# Substitutions in a minibinder against a PH domain-containing protein

Target, a PH domain-containing protein from Euteleostomi: MQDCRVFSHNQLSGNLLRKFKNSNGWQKLWVVFTNFSLFFYKSHQDDYPLASLPLLGYSVTIPSDSENIHKDYVFKLHFKSHVYYFRSESEYSFERWMEVIRSATTSASRNQVPSRKETSPY

Starting design, a 91-residue minibinder: MSESVSEYKRRILRLFRSFLEAIRRGDREGFRRTRRAFLRLSIIIQREGPDDEKVLSLLPILAEFLLDEEDDPEAIEKEVERYIRYIEENQ

Modelled complex:
């Protein structure tokens, strides 16, 4: 059914894998990027996010070889001492996420907090 | 006005301390209730908080905490104590 789309303006959504902090494992999440923020869900069927992360002040890069990440399609979000690693399951998805996040982190940070209210289905 | 950096820090610290109490007592409902309160506070800060680096630096801490699937109570307690120290030292 298509009624859920009335609630939000999604710029990009899909599954991403987040690296667990204390292991070599990866956490599968449904991720919605909208209005310069990431919203993390357990699955695309969930009505409420687990967490949200505004990208104000973040940088996005590809991990170096010294970080010992032996997976394809990984990008790194970095703000101060805080680092997140995310992995896409395809080159196409990786390029879409990199394009969207890189654009968001370089042009429109700091000023977009109110627009997240307009995109939340909750 | 009221919604100063100090006020947001106090609210976050109060929630972390409540979370520690829930862990130490094995209070699973208190655990879930506190996590829901963290998410709600994160959204309020993003929506109504000042564009201030000291406030914005609190949001990744909340997101890291909420996304972490650690289930060892001792490890969780150590991480939460580290977050509390970080927030207190950056007043």
């Amino acid at each position: 059914m298509q009624d859920c789309r009335v609630f939000s303006h999604n710029q990009l959504s899909g599954n991403l894998l987040r690296k667990f902090k204390n292991s070599n494992g990866w956490q599968k999440l449904w991720v919605v990027f909208t209005n310069f923020s990431l919203f993390f869900y357990k699955s695309h069927q969930d009505d409420y996010p687990l967490a949200s992360l505004p990208l104000l002040g973040y940088s996005v890069t590809i991990p170096s070889d010294s970080e010992n990440i032996h997976k394809d399609y990984v990008f790194k979000l970095h703000f101060k001492s805080h680092v997140y690693y995310f992995r896409s399951e395809s080159e196409y998805s990786f390029e879409r996420w990199m394009e969207v996040i890189r654009s968001a982190t370089t042009s429109a940070s700091r000023n977009q907090v109110p627009s997240r209210k307009e995109t939340s289905p909750y | 006005m009221s919604e100063s950096v100090s006020e947001y820090k106090r609210r976050i610290l109060r929630l972390f301390r409540s979370f520690l109490e829930a862990i130490r007592r094995g209070d699973r409902e208190g655990f879930r209730r506190t996590r829901r309160a963290f998410l709600r506070l994160s959204i309020i800060i993003q929506r109504e908080g000042p564009d201030d680096e000291k406030v914005l630096s609190l949001l990744p801490i909340l997101a890291e905490f909420l996304l972490d699937e650690e289930d060892d109570p001792e490890a969780i307690e150590k991480e939460v104590e580290r977050y509390i120290r970080y927030i207190e030292e950056n007043q």

Binder helices 2 and 3 lie across target strands bearing Phe40, Ala51, Pro54, Phe79 and Tyr84, with Arg18, Lys21 and Lys80 supplying positive charge. All structures, and all gains or losses in binding, are computed rather than measured. Each step modifies the running best, initially the starting design.

## 1. Glu64Arg

Binder Glu64 forms a salt bridge with target Lys21 and a backbone hydrogen bond with Tyr84. With Glu64Arg, binding is predicted to weaken greatly. No reliable binding arrangement emerges, plausibly because a positive side chain now faces Lys21.

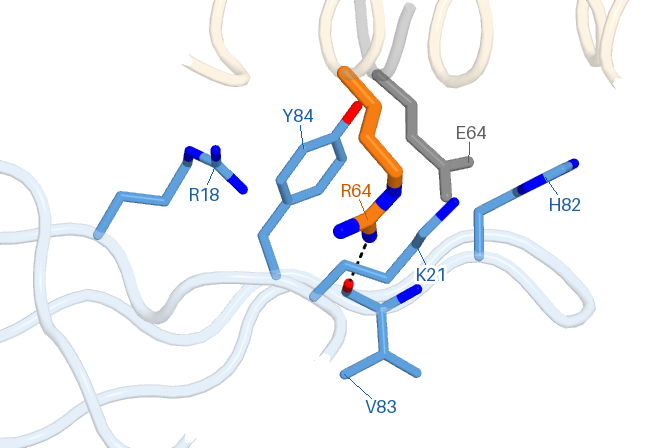
Glu64Arg near target Arg18, Lys21 and Tyr84, with the old side chain gray, the new one orange and target residues blue. Throughout, dashed lines are the polar contacts of just the one model drawn; the text goes by what most predictions agree on, which may be fewer bonds.

## 2. Pro60Ala

Binder Pro60, within helix 3, rests against target Phe79 and His82. With Pro60Ala, the target is expected to find a much tighter partner, and this becomes the running best. Alanine keeps both contacts, while binder Arg36, Leu56 and Ser57 reach target Tyr48, Phe79 and Lys80, respectively. Removing proline probably relaxes the helix.

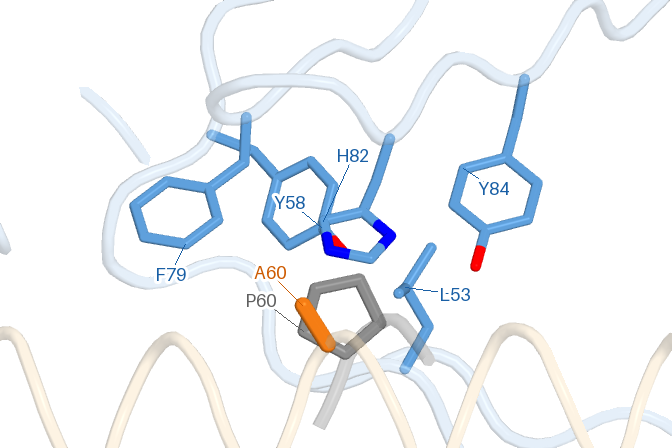
Pro60Ala near target Phe79, His82 and Tyr84.

## 3. Leu56Val

Binder Leu56 contacts target Leu56 and Phe79. After Leu56Val, the modelled interface is less stable, so leucine stays. Valine keeps both partners and adds Tyr58, but the binder moves and helix 2 loses contacts with target Phe39, Tyr48 and Ala51. The shorter side chain may seat the binder less well.

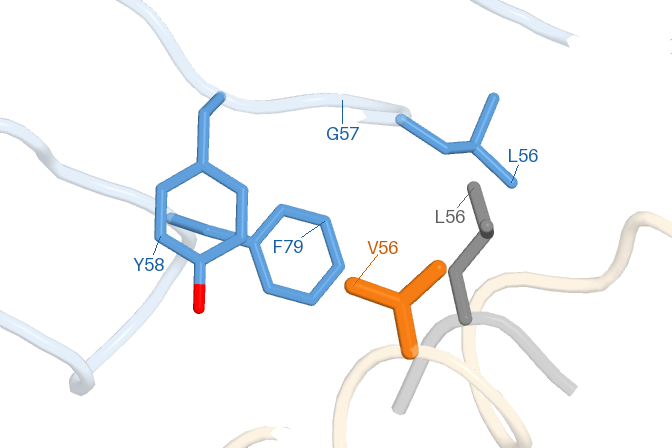
Leu56Val near target Leu56, Tyr58 and Phe79.

## 4. Leu39Ile and Ala60Ser

Binder Leu39 touches target Pro49 and Ala51, while Ala60 meets Phe79 and His82. The pair is predicted to come out level with the running best and is not kept. Ile39 contacts target Tyr48, Pro49 and Leu50, and Ser60 trades Phe79 for hydrogen bonds with Tyr58 and Tyr84. These exchanges appear to balance.

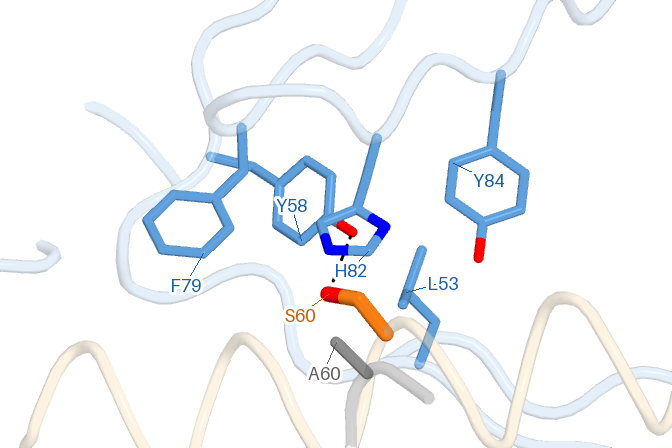
Ala60Ser near target Tyr58, Phe79 and His82.

## 5. Asp51Ser and Ile61Asn

Binder Asp51, in a loop, grazes target Leu56, and Ile61 grazes His82. Predicted affinity for the pair is severely compromised, and it is discarded. Both new residues remain peripheral, so their contacts do not explain the drop. Asparagine's poor helix propensity may contribute.

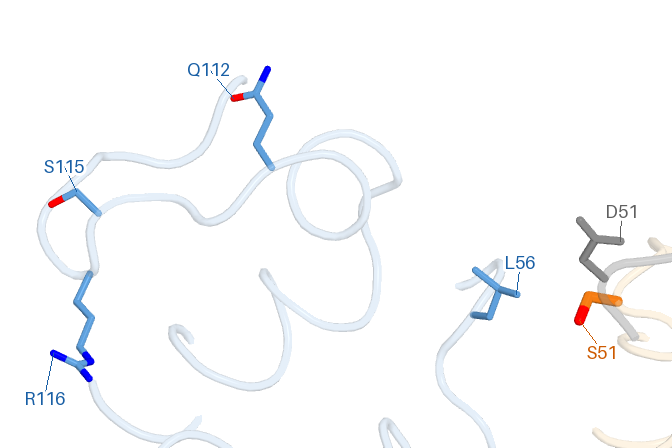
Asp51Ser near target Leu56, Gln112 and Arg116.

## 6. Leu39Glu and Glu64Lys

Binder Leu39 covers target Pro49 and Ala51, while Glu64 pairs with Lys21 and hydrogen-bonds to His82 and Tyr84. With both substitutions, binding is predicted to weaken sharply, and neither is kept. Glu39 only brushes target Tyr48 and Leu50, and Lys64 touches just Tyr84. Lost hydrophobic contact and charge reversal could each be responsible.

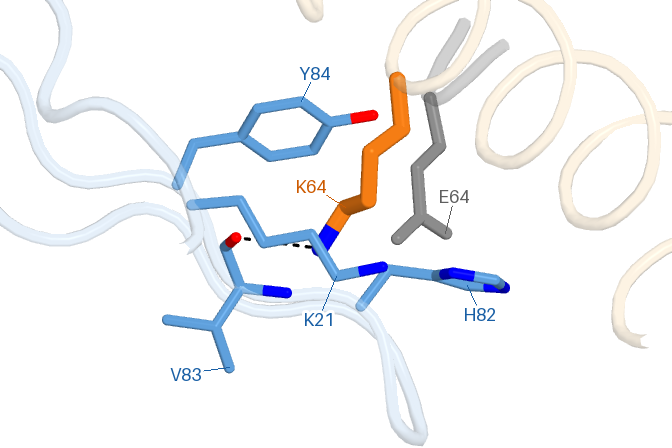
Glu64Lys near target Lys21, His82 and Tyr84.

## 7. Ala60Leu and Leu67Tyr

Binder Ala60 adjoins target Phe79 and His82, and Leu67 nestles against Phe40, Ala51 and Tyr84. The target is expected to find this variant a far looser partner, so it is dropped. The binder is displaced, with Leu60 losing Phe79 and Tyr67 merely skimming target Phe20. Either larger side chain may be too bulky.

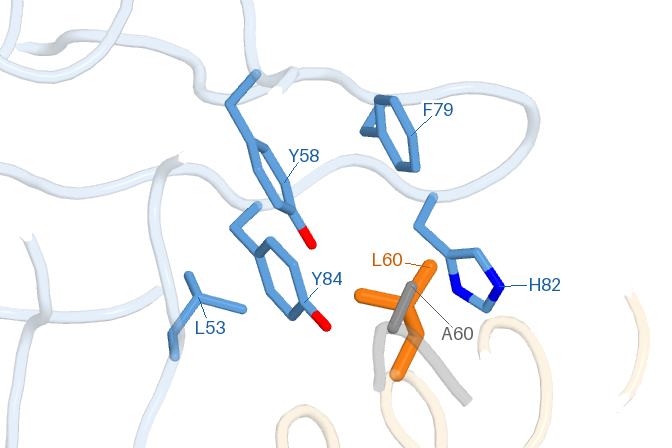
Ala60Leu near target Phe79, His82 and Tyr84.

## 8. Ala75Gln

Binder Ala75, in helix 4, has no persistent target contact. After Ala75Gln, the modelled interface is about as stable as before, and alanine stays. Glutamine also finds no lasting partner, which probably explains the tolerance.

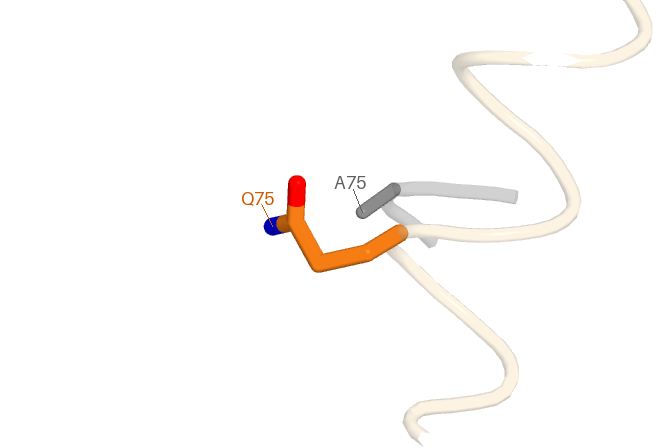
Ala75Gln, with no target residue near enough to draw.

## 9. Glu64Ile and Leu67Glu

Binder Glu64 engages target Lys21, His82 and Tyr84, while Leu67 contacts Phe40, Ala51 and Tyr84. The pair is predicted to fall far behind the running best and is discarded. The complex cannot be modelled with confidence. Losing a salt bridge and placing charge on a hydrophobic patch are both plausible causes.

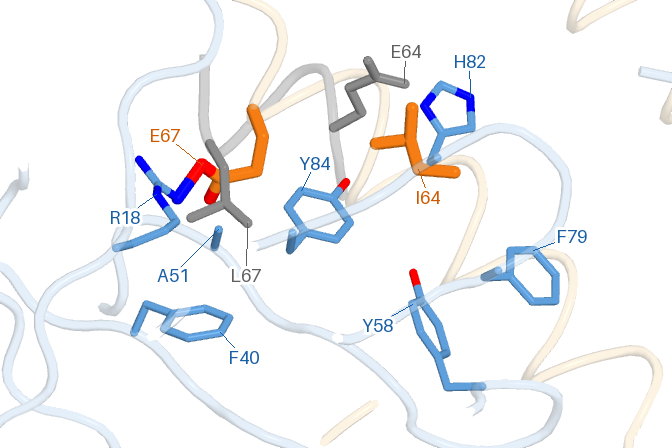
Glu64Ile and Leu67Glu near target Arg18, Phe40, Ala51 and Tyr84.

## 10. Ile43Leu and Ser57Pro

Binder Ile43 touches target Phe39, and Ser57 hydrogen-bonds to Lys80. Predicted affinity for the pair is essentially unaltered, and the running best stands. Leu43 preserves its contact, but Pro57 loses the hydrogen bond, and binder Glu53 loses its salt bridge to Lys80. Those polar links therefore seem dispensable.

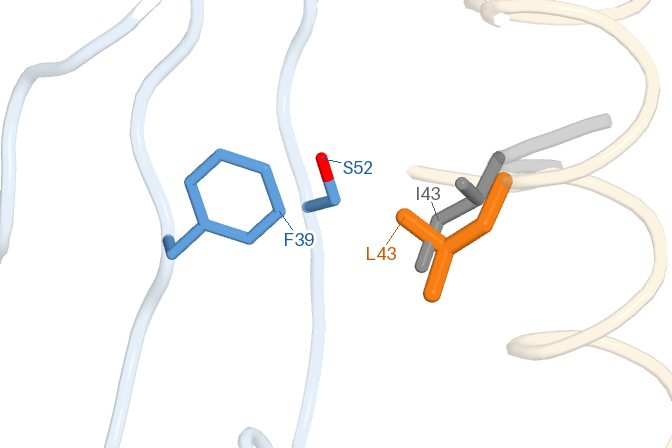
Ile43Leu near target Phe39 and Ser52.

## 11. Ala63Val

Binder Ala63 sits against target Leu53. With Ala63Val, binding is predicted to weaken greatly, so alanine stays. Valine additionally touches Tyr84, but contacts with target Phe39, Tyr48 and Leu56 disappear. Its branched side chain probably wedges a closely fitting interface apart.

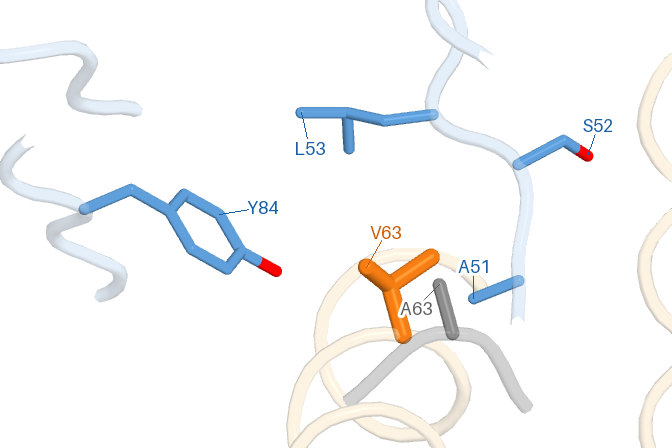
Ala63Val near target Leu53 and Tyr84.

## 12. Asp51Asn

Binder Asp51 lightly touches target Leu56. With Asp51Asn, the target is expected to find an essentially unchanged partner, and aspartate stays. Asparagine makes no lasting contact, so the charge seems unnecessary. This casts suspicion on Ile61Asn in step 5, although serine at 51 remains untested alone.

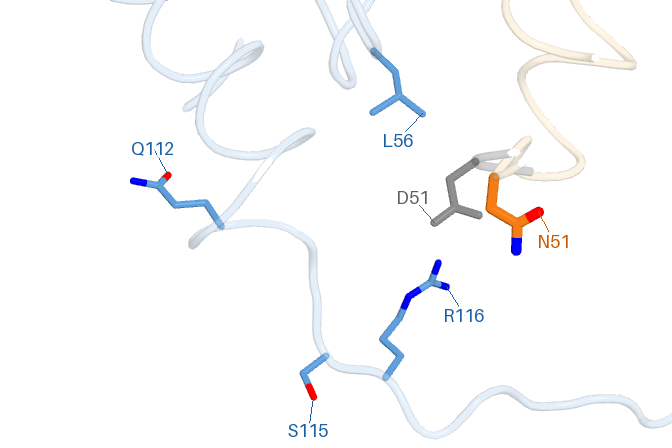
Asp51Asn near target Leu56, Gln112 and Arg116.

## 13. Ala60Ser

Binder Ala60 lies against target Phe79 and His82. After Ala60Ser alone, the modelled interface is about as stable as before, and alanine stays. Serine again gives up Phe79 and hydrogen-bonds to target Tyr58 and Tyr84. Small size appears to matter more here than polarity.

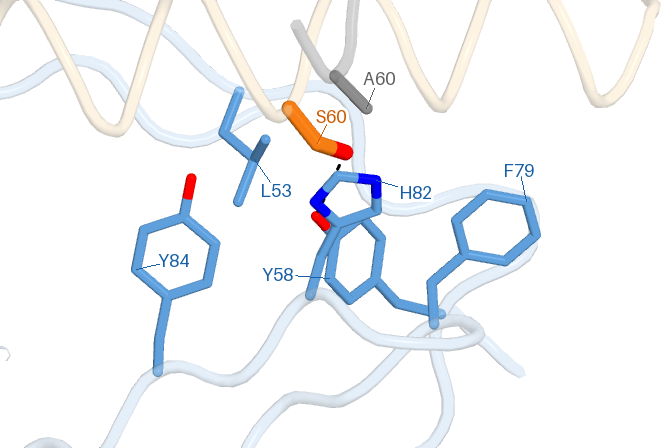
Ala60Ser near target Tyr58, His82 and Tyr84.

## 14. Phe38His and Ile43Thr

In helix 2, binder Phe38 has no consistent target contact, and Ile43 touches target Phe39. The pair is predicted to come out ahead and becomes the running best. The binder repositions, with His38 contacting target Ala51 and hydrogen-bonding to the Ser52 backbone, while Thr43 disengages. Binder Arg35 also bonds to the target Leu50 backbone. Polar pairing along this strand may explain the gain, but neither substitution is isolated.

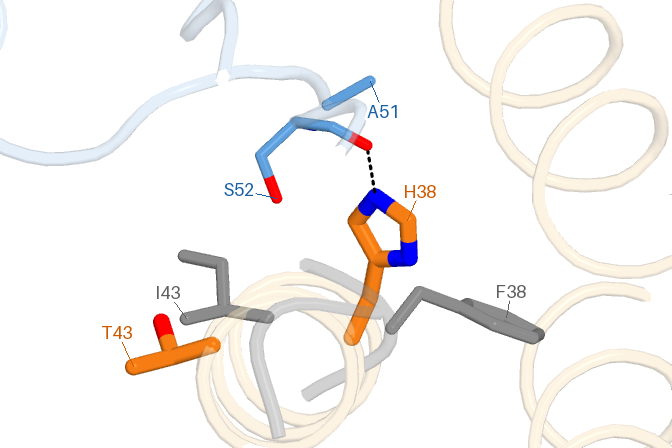
Phe38His and Ile43Thr near target Ala51 and Ser52, with the old binder overlaid on the new pose.

## 15. Leu56Lys and Ala75Gln

Binder Leu56 contacts target Leu56 and Phe79, while Ala75 lies off the interface. Predicted affinity for the pair is compromised, and it is not kept. Lys56 retains only Phe79, and Gln75 brushes target Asn22. Since Ala75Gln was neutral in step 8, putting lysine on a hydrophobic patch is the likelier cause.

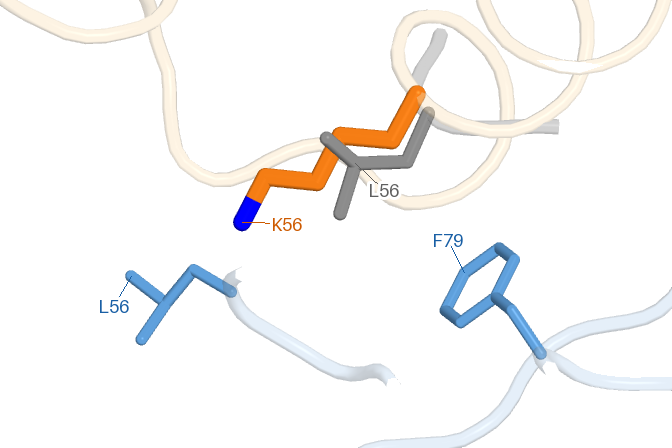
Leu56Lys near target Leu56 and Phe79.

## 16. Asp68Ser

Binder Asp68 forms a salt bridge with target Arg18. With Asp68Ser, binding is predicted to weaken, so aspartate stays. Serine hydrogen-bonds to Arg18, and binder Glu64 takes up a salt bridge with it, but this apparently does not replace the original charge pair.

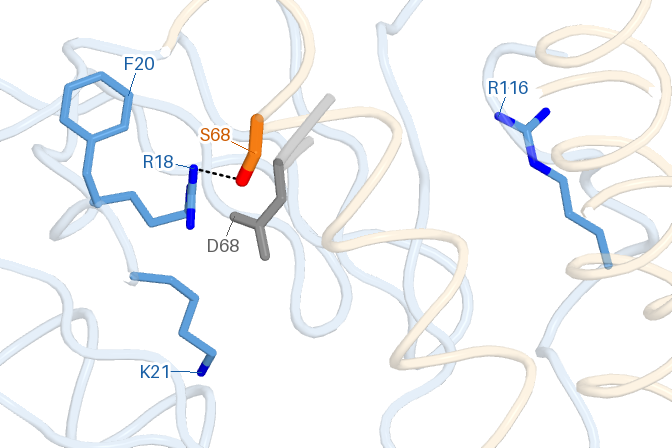
Asp68Ser near target Arg18, Phe20 and Lys21.

## Final design

The overall best comes from step 14 and carries Phe38His, Ile43Thr and Pro60Ala. It is predicted to bind far better than the start, with a confidently modelled interface.

Final sequence: MSESVSEYKRRILRLFRSFLEAIRRGDREGFRRTRRAHLRLSTIIQREGPDDEKVLSLLAILAEFLLDEEDDPEAIEKEVERYIRYIEENQ

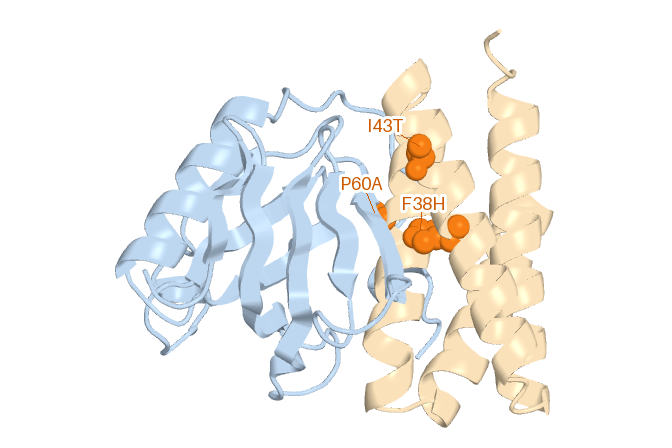
The final complex, with the target pale blue, the binder pale orange and side chains differing from the start as orange spheres.

## What the target wants

The predictions favor a close hydrophobic fit along binder helix 3: leucine at 56 against target Leu56 and Phe79, alanine or serine at 60 beside His82, and alanine at 63 against Leu53. Leucine at 67, over target Phe40 and Ala51, also seems important, although it was only changed in pairs.

Acidic residues are favored near the target's basic edge. Binder Asp68 pairs with Arg18, and every variant replacing Glu64 fares much worse, although its salt bridge to target Lys21 is absent from the final model.

On helix 2, the predictions favor leucine or isoleucine at 39 over target Pro49, and His38 together with Thr43, the histidine bonding to the target Ser52 backbone. Binder positions 51 and 75 tolerate asparagine and glutamine, respectively. The choices to avoid are proline at 60, valine at 56 or 63 and arginine at 64, and probably lysine at 56 or 64, asparagine at 61, and bulk or charge at 67.